# Nanobody variants against a Photinus pyralis S1 motif domain-containing protein

The target was the S1 motif domain-containing protein from Photinus pyralis.

Target sequence: MDFNRILNKINAAGIGKERKLLKVHEMEVGKVYEIEKFKSIFNAYGRGIVCELTDHVAFFLPQRMAREINDETITQFNKLKMGVVLKQDIIDEGLPQIQLVPIETND

Starting nanobody, numbered sequentially along the chain: DVQLVESGGGLVQAGGSLGLSCAASGTILRFNIMGWYRQAPGKQREMVATSASGGRITYADSAKGRFTISRDNAKNTVYLQMNSLKPEDTAVYYCNYFQFDLTIIAATYWGQGTQVTVSS

In silico complex, binder last:
């Protein structure tokens, strides 16, 4: 059974049917995708973090990032205007570089 | 690596006002949230107000309209002006400092707390 297909199916169930799932290979390098809300969820492979983006899109953080971000940090992140960005398609051991960034405003 | 110096607090009669301040020093990161939390005896610590380095401000429902949070970014200092104080505002007030960098390293620091007592 394809591990990635299982994860995609589980992640889609966690966000419901009203949001389209954005995958890393669909991201534009350097584009900042605004996050409306961070949520932690539990699935068959444990805890995950979903970023609800604009335009009814959701993005799941890589598990390596989710393990470093506890629920208290999610609470703090939800007090900020945040974005997610793909810095490079492949880096260190063939993994894409995903960053979470604040979106600074004058508001 | 971040130190917090709280000031303010004390005893005040109901209807009165009180100001708190908290200065952060040490290794200060650009992306941070400063704020005030409070804990009354026998209750869980709760958020009162927060001010993010990017300018976003959040208030608890109990604070809206009575409390004002502000910050001086040059001094890395956050202030809480508390007006129309009520006995239920009696608590230990804690400065909270949260910061993170782009490598997803986050750290939280708490002040020692300052007692605010509002008498009837």

All structures and changes in binding described here were predicted by computation, and none was checked by measurement.

## 1. G55L/R56F

The CDR2 variant G55L/R56F was predicted to bind worse than its parent, the best design so far, which here was the starting nanobody. Binder Gly55 had made no consistent target contact, and Arg56 had only grazed target Lys79, Leu80 and Lys81. The variant could not be placed reliably, so the contacts did not explain the decrease. Both mutations were dropped.

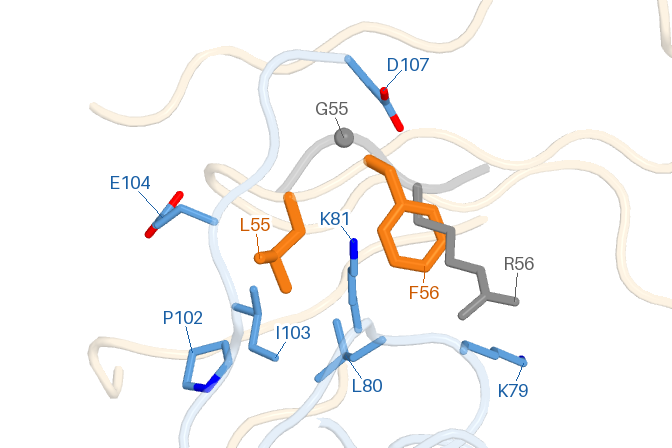
G55L/R56F near target Lys79 to Lys81, Pro102 to Glu104 and Asp107, with old side chains in gray, new ones in orange and target residues in blue. Dashes in these pictures mark polar contacts in a single prediction; the text follows the consensus of the predictions, so the two can differ.

## 2. R56W/F98I

Combining R56W in CDR2 with F98I in CDR3 decreased predicted affinity. Binder Arg56 was peripheral, whereas Phe98 rested against Thr73, Gln76 and Phe77 on a target helix. No dependable binding mode emerged. A branched isoleucine may cover this surface less well than a flat ring, although its effect could not be separated from that of the tryptophan. The parent was kept.

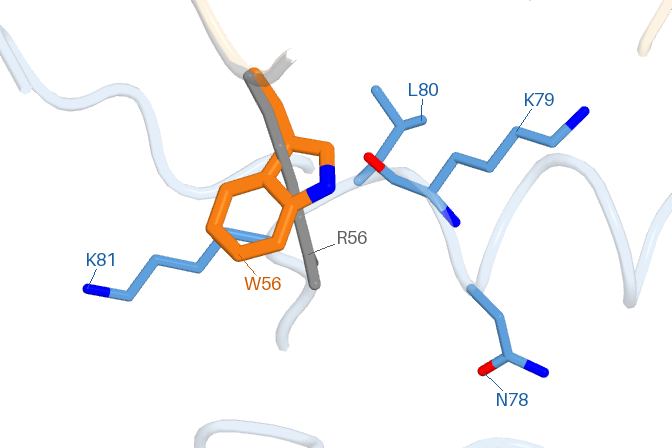
R56W near target Asn78, Lys79, Leu80 and Lys81, with the variant superimposed on the parent's pose.

## 3. F98Y

With F98Y alone, the nanobody was predicted to bind worse. The mutation added a hydroxyl to the binder ring lying against target Thr73, Gln76 and Phe77, and the placement of the nanobody became uncertain. A polar ring tip may be difficult to accommodate without disturbing this packing. Phe98 was retained.

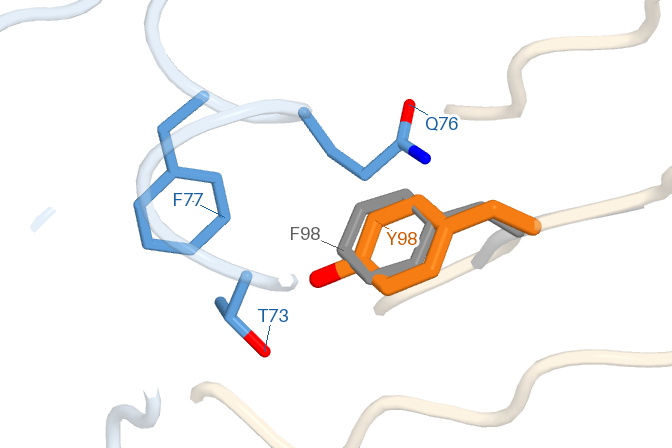
F98Y beside target Thr73, Gln76 and Phe77.

## 4. T58N

Predicted affinity increased with T58N in CDR2. Binder Thr58 had scarcely reached target Lys79, whereas Asn58 formed a hydrogen bond to its backbone. Binder Arg56 also settled against target Lys81, while Ile104 lost contact with target Met65. The longer reach of the asparagine amide probably allowed the new bond, and the variant became the parent.

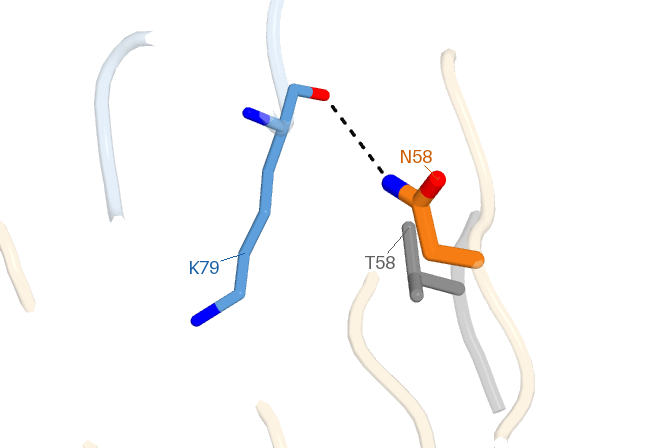
T58N beside target Lys79.

## 5. F98M

F98M caused a large decrease in predicted affinity. The binder ring covering target Thr73, Gln76 and Phe77 was replaced by a flexible chain, and the complex could no longer be modelled with confidence. Because methionine is also hydrophobic, the result suggested that the site depended on the shape and rigidity of the ring. The mutation was discarded.

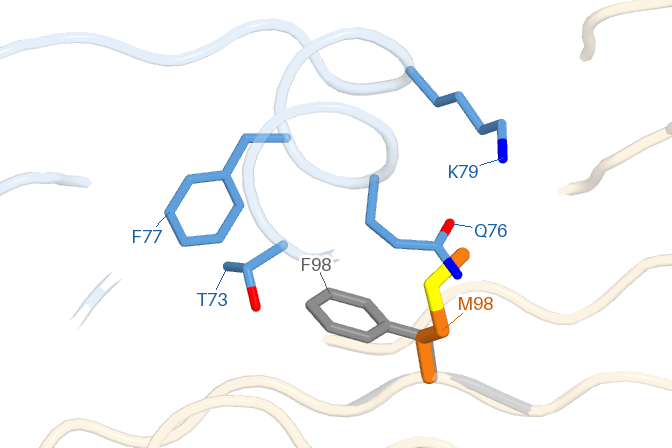
F98M near target Thr73, Gln76, Phe77 and Lys79, with the variant superimposed on the parent's pose.

## 6. F100H

The CDR3 variant F100H was predicted to bind much worse. Binder Phe100 had occupied a hydrophobic patch formed by target Phe77, Leu80, Met82 and Pro102, and no reliable pose was found with histidine. Its smaller, polar ring would probably fill the patch less completely and find few hydrogen-bond partners there. Phe100 stayed.

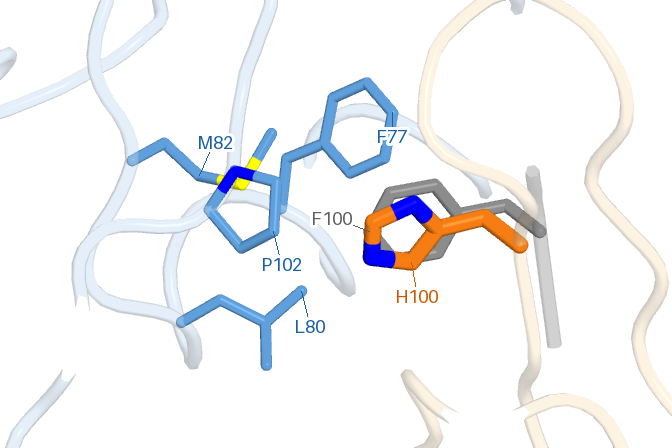
F100H among target Phe77, Leu80, Met82 and Pro102.

## 7. A52M/I104L

Predicted affinity decreased when A52M in CDR2 was paired with I104L in CDR3. Binder Met52 pressed against target Leu80, which alanine had only brushed. Leu104 kept the isoleucine's contacts with target Ile69 and Leu100 but exchanged Phe77 for Met65.

Elsewhere, binder Thr50 lost contact with target Lys79, Arg56 left target Leu80, and the bond from Asn58 to the Lys79 backbone disappeared. These losses clustered in CDR2, suggesting that the larger residue at position 52 displaced the loop, although neither mutation was tested alone. The pair was not carried forward.

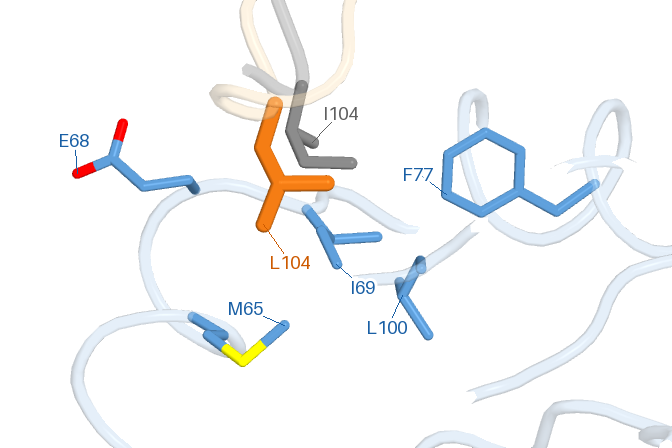
I104L near target Met65, Glu68, Ile69, Phe77 and Leu100.

## 8. F100Y

F100Y lowered predicted affinity. Binder Tyr100 contacted the same target residues as phenylalanine: Phe77, Leu80, Met82 and Pro102. Binder Ile104 regained target Met65, but Arg56 moved off target Lys81 and Asn58 lost its bond to the Lys79 backbone. As with histidine, a polar group appeared to suit this patch poorly, and accommodating it may have shifted the nanobody. The parent was unchanged.

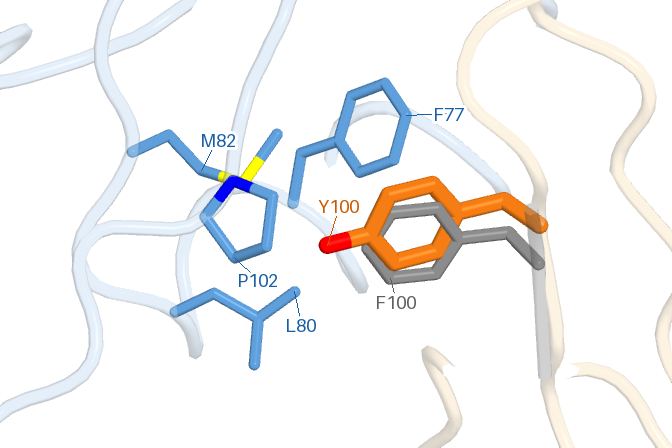
F100Y among target Phe77, Leu80, Met82 and Pro102.

## 9. I33V

The CDR1 mutation I33V sharply decreased predicted affinity. Binder Ile33 had lain against target Gln76 and Leu80, and the valine variant had no well-defined position on the target. Valine is just one carbon smaller, so the interface may have relied on the full reach of isoleucine to fill this space. Ile33 was kept.

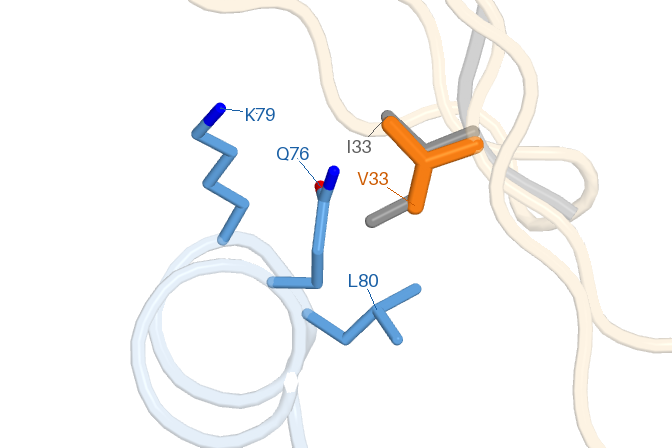
I33V near target Gln76, Lys79 and Leu80.

## 10. F31P/G54F

F31P in CDR1 together with G54F in CDR2 gave a variant predicted to bind much worse. Binder Phe31 had covered target Pro102, and Gly54 had lightly touched target Glu104 and Asp107. The new pose was unreliable. Proline removed an aromatic surface and constrained the backbone, while phenylalanine added bulk near acidic residues. Either could have been responsible, and both were dropped.

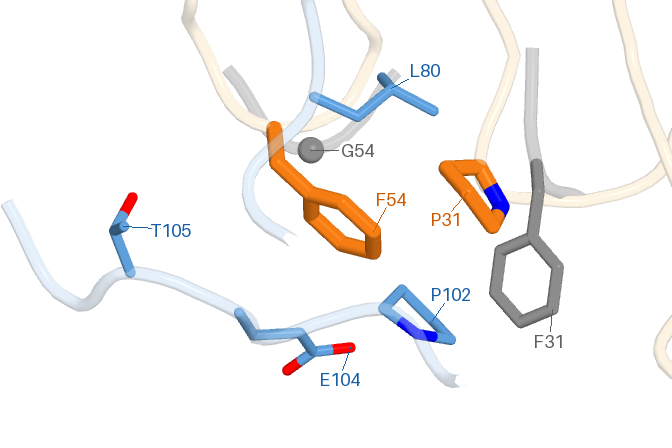
F31P/G54F near target Leu80, Pro102, Glu104 and Thr105.

## 11. G54S

G54S increased predicted affinity. Where binder Gly54 had made only glancing contact with target Glu104 and Asp107, Ser54 formed a backbone-to-backbone hydrogen bond with target Thr105. The backbones of binder Gly55 and Arg56 also bonded to Thr105, and Gly55 paired with the backbone of target Asp107. Arg56 no longer rested on target Lys81.

Because the new bonds used the binder's main chain, serine probably acted by favoring a suitable loop shape while adding little bulk. This variant became the parent.

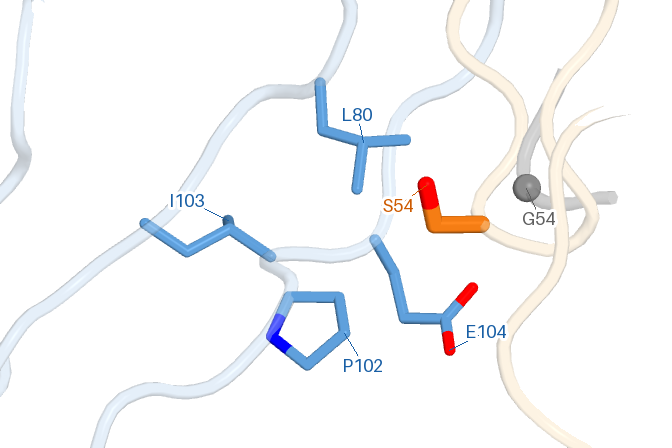
G54S near target Leu80, Pro102, Ile103 and Glu104.

## 12. F31W

The F31W variant was predicted to bind better. Binder Trp31 preserved the phenylalanine's contact with target Pro102 and extended to target Glu104, which also gained a salt bridge with binder Arg30. Aromatic faces pair well with proline rings, and the broader indole may have covered more of this surface while helping to position the adjacent arginine. The mutation was carried forward.

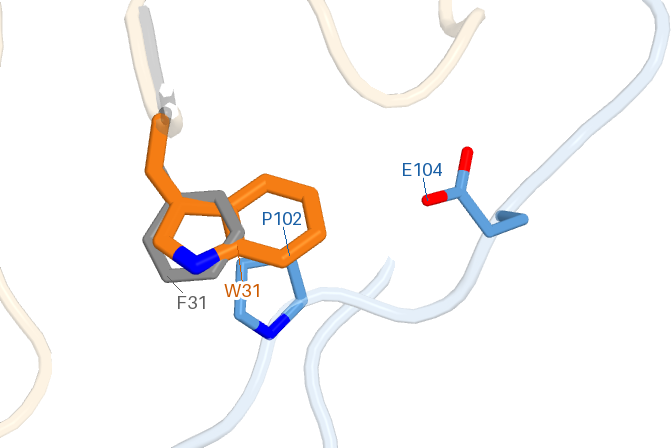
F31W beside target Pro102 and Glu104.

## 13. F98Y

Introduced into the parent now carrying F31W/G54S/T58N, F98Y again decreased predicted affinity. Binder Tyr98 formed a hydrogen bond to target Thr73 and remained against Gln76, but lost the phenylalanine's packing with Thr73 and Phe77. Binder Asn96 also lost its bond to target Gln76, and Phe100 left target Met82. Satisfying the hydroxyl apparently cost more in surrounding contacts than it returned. Phe98 was retained.

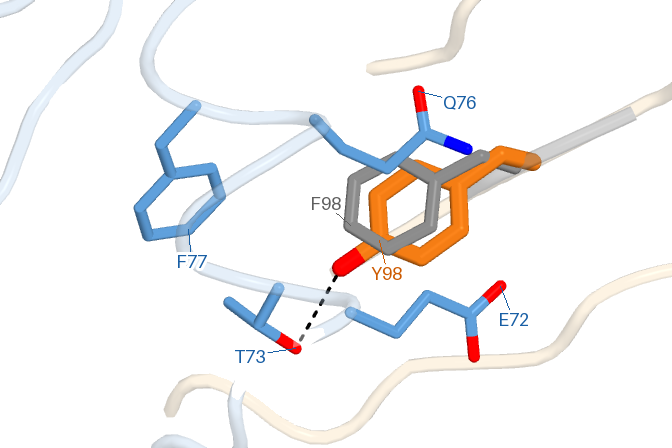
F98Y near target Glu72, Thr73, Gln76 and Phe77.

## 14. A52V

Predicted affinity fell steeply with A52V. Binder Ala52 had made only slight contact with target Leu80, yet the valine variant could not be placed with confidence. Together with the earlier methionine variant, this suggested that position 52 had little spare room, or that a small residue was needed to maintain the shape of CDR2. The alanine was kept.

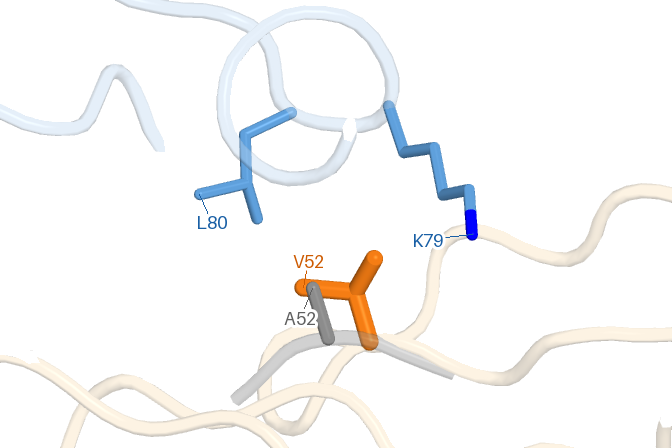
A52V near target Lys79 and Leu80.

## 15. W31Y/A106L

Pairing W31Y in CDR1 with A106L in CDR3 produced a large decrease in predicted affinity. Binder Trp31 had spanned target Pro102 and Glu104, while Ala106 had just reached target Thr73. No trustworthy pose was obtained. The smaller ring may have lost coverage, or leucine may have crowded the target helix, but the two effects were not separated. Neither mutation was adopted.

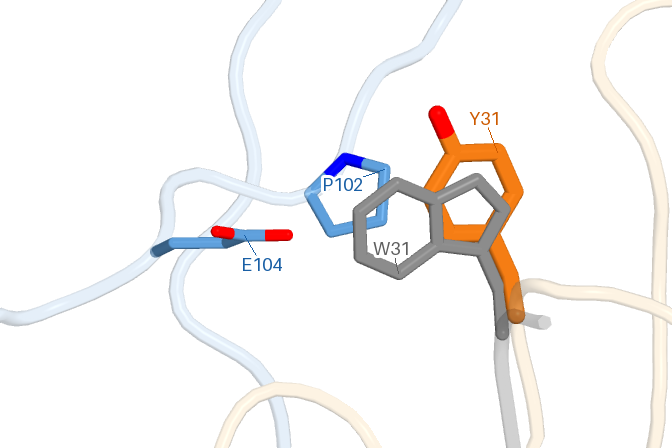
W31Y beside target Pro102 and Glu104.

## 16. I104L/A106T

The CDR3 variant I104L/A106T was predicted to bind better. Binder Ile104 had contacted target Ile69 and Leu100. Leu104 kept Ile69, gave up Leu100, and added Met65, Glu68 and Phe77. Binder Thr106, like the alanine before it, only skimmed target Thr73.

Leucine branches farther from the backbone and may have fitted this largely hydrophobic surface better. However, I104L had also been part of the A52M/I104L variant, which was predicted to bind worse, and the gain could not be assigned to it alone. Both mutations were kept.

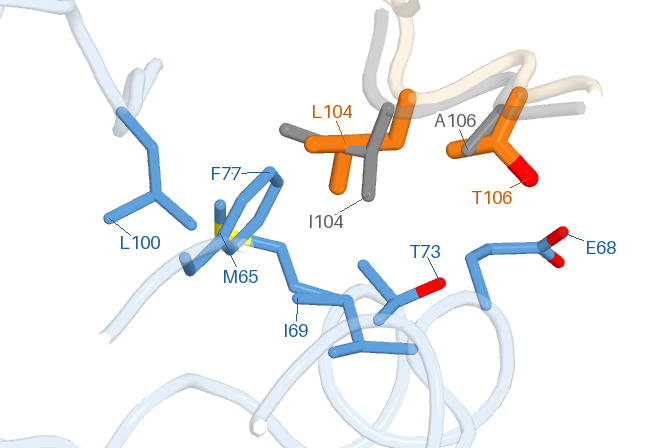
I104L/A106T near target Met65, Glu68, Ile69, Thr73, Phe77 and Leu100.

## Final design

The best design carried F31W/G54S/T58N/I104L/A106T. It was predicted to bind much better than the starting nanobody, and its interface was modelled with confidence.

Final sequence: DVQLVESGGGLVQAGGSLGLSCAASGTILRWNIMGWYRQAPGKQREMVATSASSGRINYADSAKGRFTISRDNAKNTVYLQMNSLKPEDTAVYYCNYFQFDLTLITATYWGQGTQVTVSS

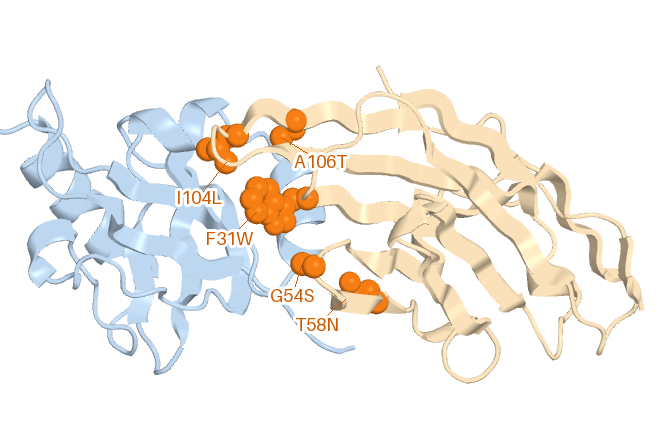
The whole final complex, with the target in pale blue, the binder in pale orange and side chains that differ from the start as orange spheres.

## What the predictions favored

The predictions favored a closely fitted hydrophobic center. This comprised binder Phe98 against target Thr73, Gln76 and Phe77, Phe100 against target Phe77, Leu80, Met82 and Pro102, and Ile33 against target Gln76 and Leu80. On its flanks, the broad ring of binder Trp31 suited target Pro102, and Leu104, accompanied by Thr106, lay along target Met65, Glu68, Ile69 and Phe77.

Around this center, the models favored polar contacts. Binder Asn58 bonded to the backbone of target Lys79, and a small serine at position 54 accompanied main-chain bonds from binder residues 54 to 57 to target Thr105 and Asp107. Binder Arg30 and Arg56 formed salt bridges with target Glu104 and Asp107, respectively, although Arg56 also lay near the like charge of target Lys81. Hydrogen bonds from binder Tyr37, Asn96 and Thr108 reached target Lys79, Gln76 and Glu72, respectively, but these positions were not varied.

The predictions argued against polar rings at binder positions 98 and 100, loss of the ring at 98, a shorter side chain at 33 and a larger one at 52. Bulky hydrophobic residues at 54 to 56 also appeared unfavorable, though they were tested only in double mutants. Overall, the modelled target favored a binder that preserved the nonpolar fit at the center and added hydrogen bonds and complementary charges at the edge.